Side-chain requirements for a minibinder against a YdhG-like protein

The binding site on the YdhG-like domain-containing protein from Pseudomonadota poses a mixed chemical problem. Tyrosine rings and methionines offer nonpolar surface, but they lie among lysines, arginines and loops with exposed backbone groups. A binder has to cover this surface while compensating the polar groups for the water they lose.

The target sequence, which may be one domain of the protein, is: MVDELLAAIENKSRQNDALKLLPLMQEWSGYKPHQAGSMVGFGRYHYRYESGREGDFFVTGFAPRKQNIAVYIMPGFEAFEPLLEKLGKHKIGKSCLYINKLSDIDISVLGEIVSLSVSMMKEKYPCSEFIEHV

The starting design, a helical minibinder of 93 residues, is: QKIDAVALYNDLTDALENREYKSPAELYNAVTDIFNKHFAKAPRLNGIKDKYSAELADLLSKVDAKDLKDPEFVAQLNGLMDEAVAEVNKAQQ

Here is the predicted structure of the unmutated complex.
């Protein structure tokens, strides 16, 4: 359960940021949150690579981490340089945007990044709401 | 005595985000070298090291070199390492 994942965050500042980010990510992505291990995912798409490797994954998501919050931008960051320049304090990895705390960044710019990322994913894949059923 | 969970997190994140690997074996060795360095400080926690080394090997058995940059794989790998750090942190509370 996403509620339980967020309730377990020990750092109170990070917990408060995650609780604030949760409804924002739902609004920006248009999908309901679901738990994906230690991550919170939004939406679903199916991928298939030339190697034959395939599966389902979330369209976007975030994870409260030991030292930061990771925001998952699945298309990568090549198209995002102008927005990243306006965002505030951050680091990027291969598909993760790392933010120490939400007060370090402009929330509206983060929303633009997530919304653009979701649009790019919808252009590349059929995207849908995540449906959890065993 | 104790593993510095912040230092472990930072080393793992750096290895996953800032380095390129030519093979799954090279990635496995990079992560397990980090594990060996940190868990030497708390051998009683080697069960956690062994658990996540095995889970890492399982995840890597499903990919080849060209898959290592796939964003879904990178996200899964980061998630697994975050779980390892969280388990170390919890065991030391």
């Amino acid at each position: 359960m996403v509620d339980e994942l967020l309730a377990a965050i020990e750092n109170k500042s990070r917990q408060n940021d995650a609780l604030k980010l949760l409804p924002l990510m739902q609004e920006w992505s248009g999908y309901k949150p679901h738990q994906a291990g230690s991550m919170v995912g939004f939406g679903r798409y199916h991928y298939r690579y030339e190697s034959g490797r395939e599966g389902d994954f979330f369209v976007t998501g975030f994870a409260p981490r030991k030292q930061n919050i990771a925001v998952y931008i699945m298309p990568g960051f090549e198209a995002f340089e102008p927005l990243l320049e306006k965002l505030g304090k951050h680091k990027i990895g291969k598909s993760c945007l790392y933010i120490n705390k939400l007060s370090d960044i402009d929330i509206s710019v983060l929303g633009e990044i997530v919304s653009l990322s979701v649009s790019m994913m919808k252009e590349k894949y059929p995207c849908s709401e995540f449906i959890e059923h065993v | 005595q104790k593993i510095d969970a912040v230092a472990l997190y930072n080393d793992l994140t750096d290895a996953l985000e800032n380095r390129e690997y030519k093979s799954p074996a090279e990635l496995y060795n990079a992560v397990t070298d980090i594990f060996n360095k940190h868990f030497a400080k708390a051998p009683r926690l080697n069960g956690i090291k062994d658990k996540y080394s095995a889970e890492l090997a399982d995840l890597l058995s499903k990919v080849d070199a060209k898959d290592l940059k796939d964003p879904e794989f990178v996200a899964q790998l980061n998630g697994l390492m975050d779980e390892a750090v969280a388990e170390v942190n919890k065991a030391q509370q």

All structures and effects on binding described here are computed, and none has been tested by experiment. Each trial is compared with the parent sequence, meaning the best design up to that point. Mutations are always in the binder, and target residues are identified as such.

Trial 1. D82->E, in helix 5, is predicted to impair binding. Glutamate keeps the salt bridge that aspartate makes with target R65, so the local contacts do not explain the result. Farther along the helix, binder N89 loses its hydrogen bond to target E10, which suggests that accommodating the longer side chain disturbs other contacts. D82 is retained.

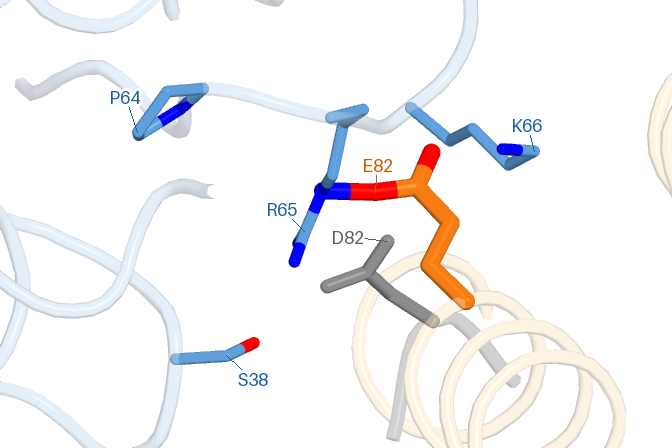
D82->E with target S38, P64, R65 and K66, showing the old side chain in gray, the new one in orange and target residues in blue. Each close-up shows one of several predicted models, with close polar atoms joined by dashes; only those that persist from model to model count as bonds in the text.

Trial 2. The loop mutation D70->M is predicted to impair binding severely. Aspartate lies against target Y49 and forms a salt bridge with target R53, an interaction that neutral methionine cannot supply. The variant cannot be placed reliably on the target, so the lost charge is only a possible cause. The parent sequence is unchanged.

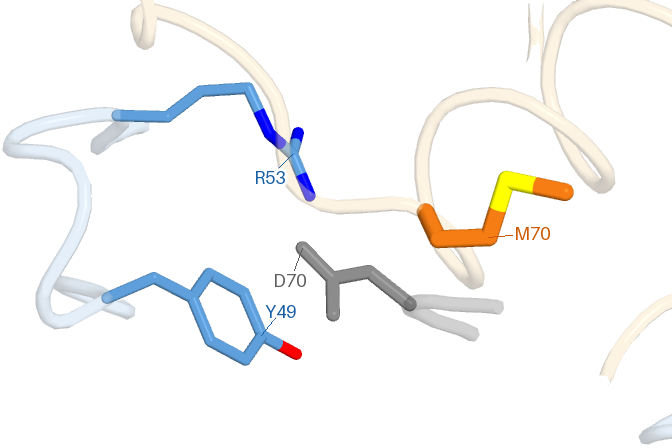
D70->M, with the variant laid onto the pose of the parent sequence, beside target Y49 and R53.

Trial 3. For E17->R/D70->N, the prediction is strongly impaired binding. In helix 1, E17 hydrogen-bonds to target Y98 and the backbone of target K94. Arginine merely rests against that tyrosine, and the backbone bonds from binder L16 and R19 to target K94 disappear. N70 still touches target Y49 but gives up the salt bridge with target R53. Each mutation removes an acid near a basic residue, so either could be responsible, and neither is kept.

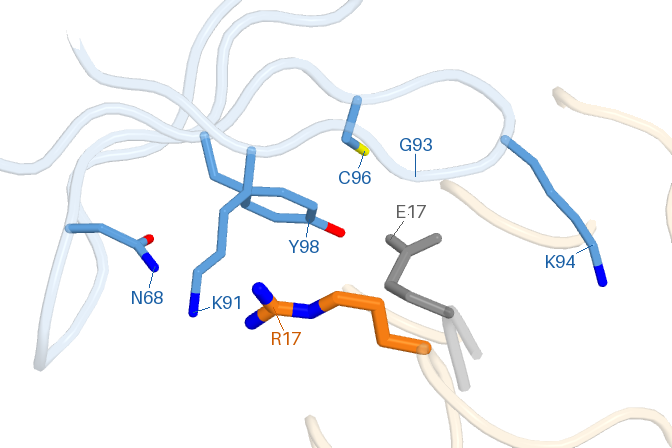
E17->R with target N68, K91, G93, K94, C96 and Y98.

Trial 4. Y9->F, in helix 1, is predicted to improve binding. Tyrosine lies along target R65, K66 and Q67 and hydrogen-bonds to target N68, whereas phenylalanine, lacking the hydroxyl, touches only target R65. The binder also shifts: its L59 and K62 meet target R53, while D70 loses its salt bridge to that arginine. The benefit may come from this new seating, since position 9 itself makes less contact. The variant becomes the parent sequence.

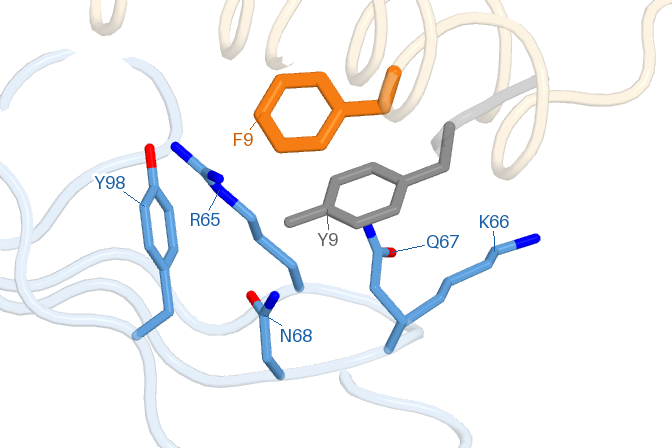
Y9->F with target R65, K66, Q67, N68 and Y98.

Trial 5. The helix 5 pair A75->G/D82->N is predicted to impair binding. Glycine preserves a backbone hydrogen bond to target S95 but loses alanine's contact with target Y72 and M74. N82 hydrogen-bonds to target A36 and S38, but lacks aspartate's salt bridge with target R65 and its bond to target Y72. Neutral hydrogen bonds may be a poor substitute for the charge pair, although the two mutations are not separated here. Both are discarded.

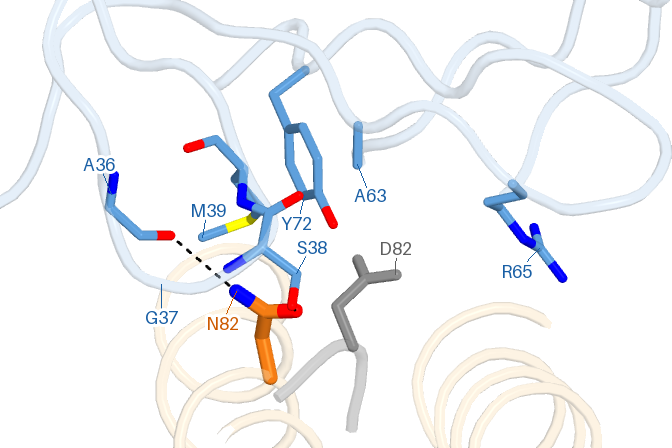
D82->N with target A36, G37, S38, M39, A63, R65 and Y72.

Trial 6. With E17->L/N78->S, binding is predicted to be greatly impaired. Leucine cannot reproduce glutamate's hydrogen bonds to target K94 and Y98, and serine is shorter than the helix 5 asparagine that sits against target Y72 and C96. No dependable arrangement of the complex emerges, so these explanations rest on the old contacts alone. The parent sequence stands.

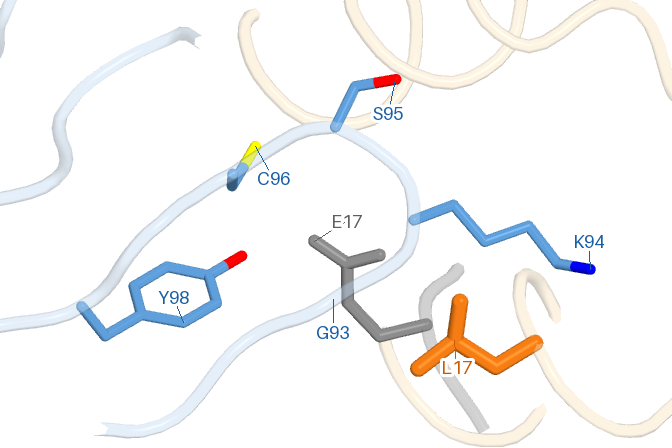
E17->L with target G93, K94, S95, C96 and Y98.

Trial 7. E17->V alone is predicted to impair binding sharply. The short, branched valine only grazes target Y98 and makes none of glutamate's hydrogen bonds, while binder L16 and R19 lose their backbone bonds to target K94. This single mutation suggests that E17 secures the whole end of helix 1 against the target loop. Glutamate stays.

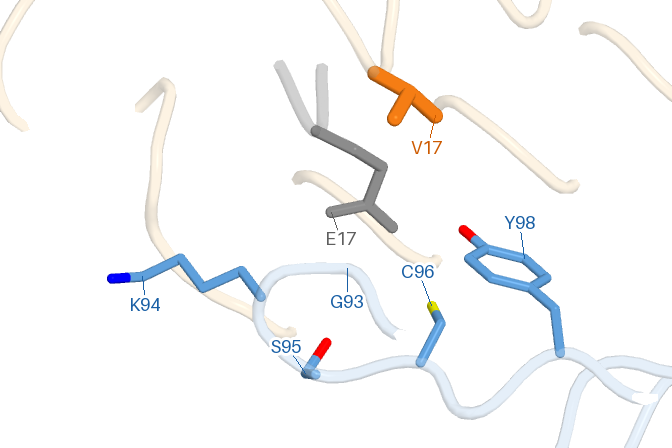
E17->V beside target G93, K94, S95, C96 and Y98.

Trial 8. E17->Q is predicted to impair binding. Glutamine is close to glutamate in size and remains against target Y98, yet the hydrogen bonds to that residue and to the target K94 backbone are lost, and the binder moves. Shape and polarity thus appear insufficient without the carboxylate, a stronger hydrogen-bond acceptor than an amide. The mutation is dropped.

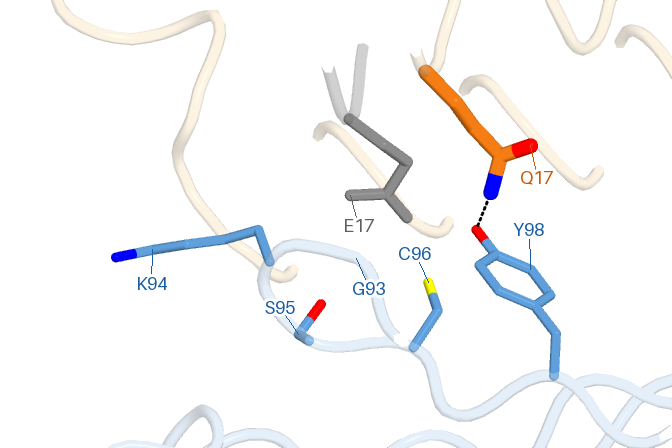
E17->Q near target G93, K94, S95, C96 and Y98.

Trial 9. Together, K62->G/E72->P are predicted to impair binding. In the loop, G62 preserves the backbone bonds to target S51 and R53 but loses lysine's packing against the arginine. Near the start of helix 5, P72 keeps only contact with target M74, giving up glutamate's salt bridge with target K124 and hydrogen bonds to target Y45 and Y125. Those polar losses are a plausible cause, though glycine's flexibility may also contribute. Neither mutation is carried forward.

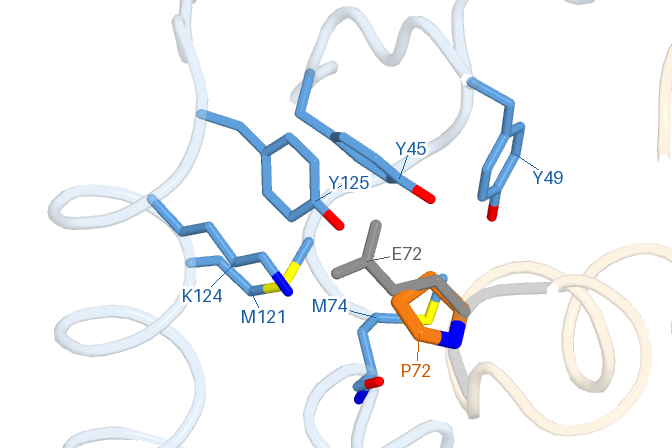
E72->P with target Y45, Y49, M74, M121, K124 and Y125.

Trial 10. The combination F9->Q/A75->G is predicted to improve binding. Glutamine touches target R65 as phenylalanine does, and glycine again keeps the backbone bond to target S95. Binder E72 gains a backbone-to-backbone bond with target M74 and binder D58 a salt bridge with target R53, while some contacts with target Y45 and Y49 are lost. Removing the methyl group may let helix 5 settle closer, but A75->G also occurs in the unfavorable pair of trial 5, and neither mutation is tested alone. Both enter the parent sequence.

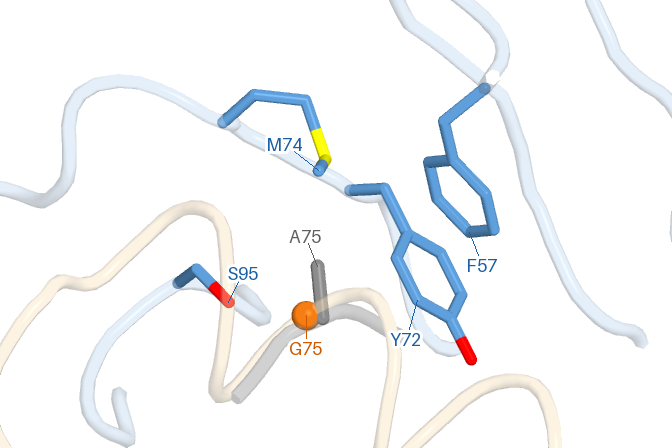
A75->G with target F57, Y72, M74 and S95.

Trial 11. V6->S/E17->Y, both in helix 1, are predicted to impair binding greatly. Serine trades valine's packing against target K66 and Q67 for a hydrogen bond to the latter. Tyrosine still bonds to target Y98 but not to the target K94 backbone, and binder R19 also loses its bond to that lysine. The pattern fits a need for the carboxylate at position 17, although S6 may share the cost. The pair is set aside.

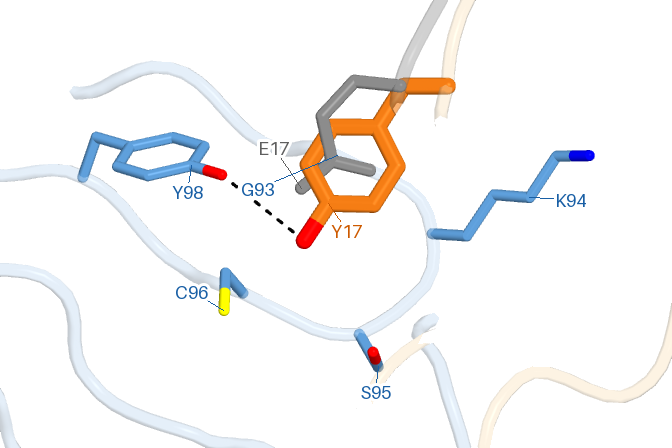
E17->Y with target G93, K94, S95, C96 and Y98.

Trial 12. In helix 5, Q76->L/E83->N is predicted to improve binding. Leucine gives up glutamine's hydrogen bonds to target Y45 and Y49 but stays against target Y47 and F57, whose rings should suit a nonpolar neighbor. E83 only skims the target from A36 to M39, whereas the shorter asparagine hydrogen-bonds to the backbone and side chain of target S38. Either change could account for the gain, and the parent sequence takes both.

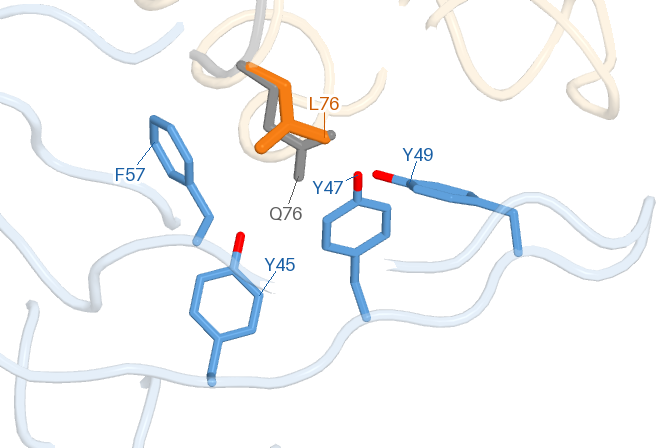
Q76->L with target Y45, Y47, Y49 and F57.

Trial 13. F73->Y, in helix 5, leaves predicted binding essentially unchanged. Either residue lies against target Y49 and bonds to it through the binder backbone. The added hydroxyl finds no partner on the target, which probably explains the lack of effect. F73 remains.

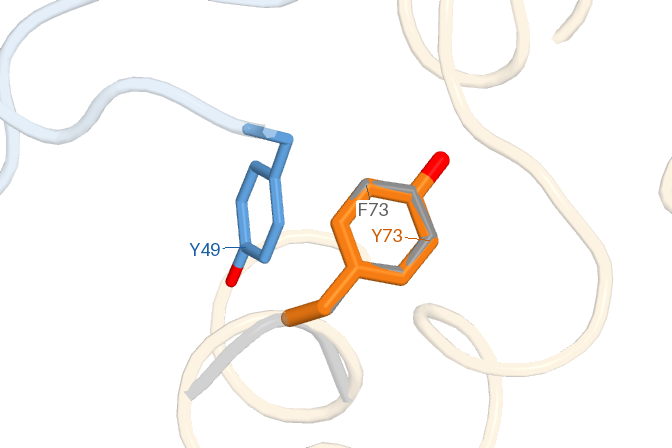
F73->Y beside target Y49.

Trial 14. E72->Y/G75->M is predicted to impair binding severely. The new tyrosine spreads over target M74, P75, M121, K124 and Y125, but the salt bridge with target K124 and hydrogen bonds to target M74 and Y125 are gone. Methionine adds bulk against target F57, Y72 and their neighbors, and loses the backbone bond to target S95. The larger side chains may hold helix 5 too far out for these polar contacts, though their separate effects are unknown. Neither is kept.

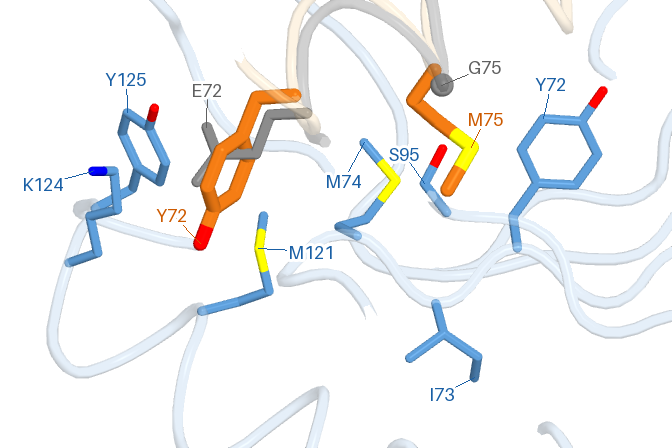
E72->Y/G75->M with target Y72, I73, M74, S95, M121, K124 and Y125.

Trial 15. For K62->W/E72->V, the prediction is impaired binding. Tryptophan contacts target S51 and R53 but loses the backbone-to-backbone bond with the arginine. Valine preserves nonpolar contact and the backbone bond with target M74, yet cannot pair with target K124 or hydrogen-bond to target Y125. Every replacement tried for E72 loses these interactions, which suggests that they matter, but each comes with a second mutation. The parent sequence is retained.

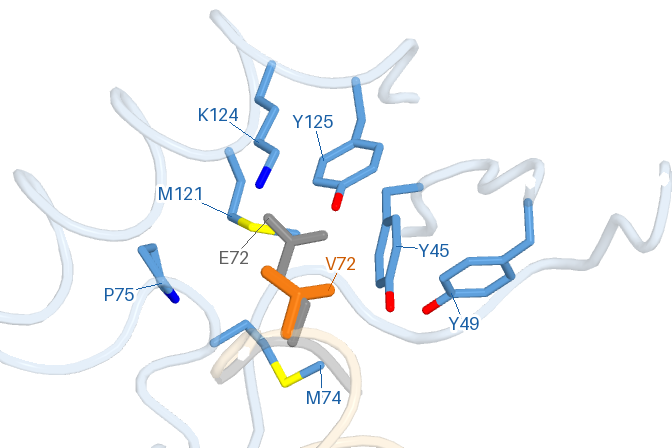
E72->V with target Y45, Y49, M74, P75, M121, K124 and Y125.

Trial 16. K62->H/P71->Y is predicted to have little effect on binding. Histidine maintains lysine's contacts with target G52 and R53, including the backbone bond. At the start of helix 5, tyrosine keeps proline's contacts and adds others, including a hydrogen bond to target E78. These gains may be offset by the loss of bonds from binder D64 to target S51 and from binder G75 to target S95. The pair is not adopted.

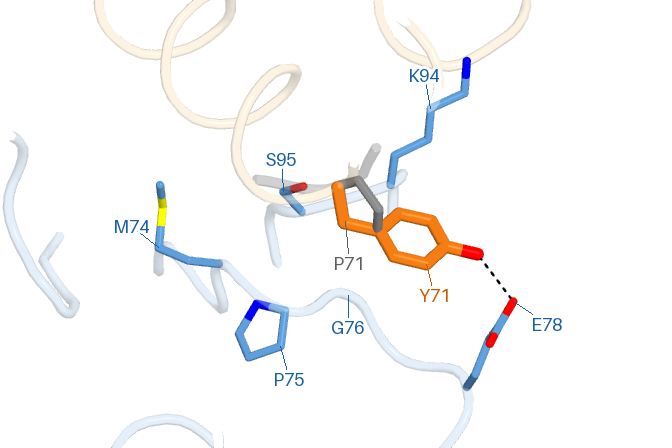
P71->Y with target M74, P75, G76, E78, K94 and S95.

Trial 17. With D64->E/N78->D, predicted binding stays about the same. In the loop, E64 keeps the hydrogen bond to target S51, although it approaches the like charge of target E50. D78 reproduces asparagine's backbone bond to target Y72 and its fit against target Y72 and C96, so shape may matter more than charge there. The parent sequence is unchanged.

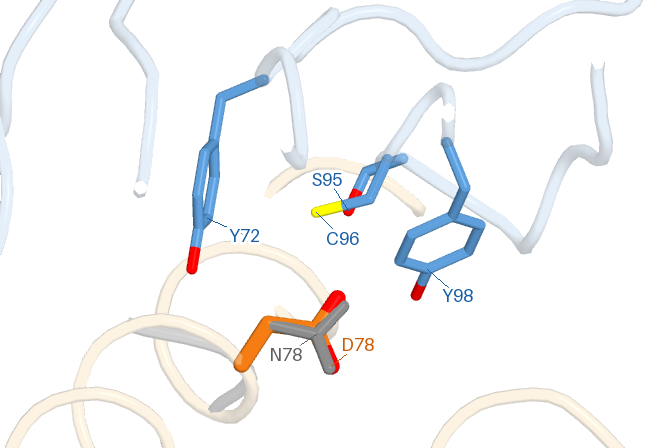
N78->D with target Y72, S95, C96 and Y98.

The best design overall comes from trial 12. It carries Y9->Q/A75->G/Q76->L/E83->N relative to the starting design, is predicted to bind far better, and has a confidently modeled interface.

Its sequence is: QKIDAVALQNDLTDALENREYKSPAELYNAVTDIFNKHFAKAPRLNGIKDKYSAELADLLSKVDAKDLKDPEFVGLLNGLMDNAVAEVNKAQQ

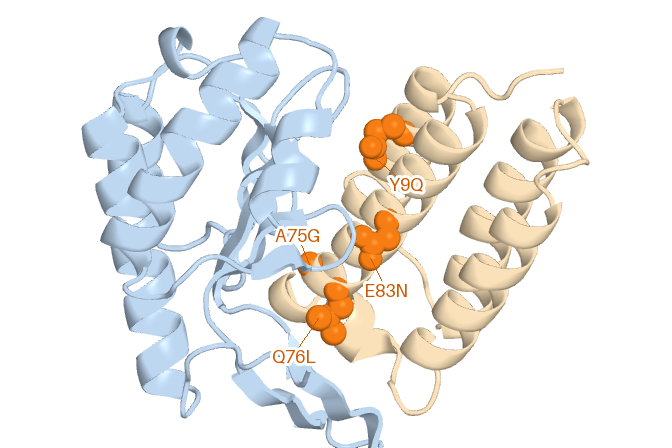
The whole final complex, with the target in pale blue, the binder in pale orange and the side chains that differ from the start as orange spheres.

For this target, the predictions favor a binder with well-placed acids around a closely seated helix 5. The clearest preference is glutamate at position 17, bonded to target Y98 and the target K94 backbone, where even glutamine falls short. Aspartate is preferred to glutamate at position 82, opposite target R65, and to methionine at position 70, beside target Y49. Glutamate at position 72, paired with target K124, also appears useful, on evidence from double mutations only.

Paired mutations likewise support glycine at position 75, leucine at 76 against target Y47 and F57, and asparagine at 83 beside target S38. Position 9 accepts glutamine or phenylalanine against target R65, while positions 62, 64, 71, 73 and 78 tolerate some replacements that preserve their existing hydrogen bonds. The predictions disfavor neutral or positive residues in place of the main acids, and added bulk at positions 72 and 75 together, where extra nonpolar contact comes at the expense of a salt bridge and backbone hydrogen bonds.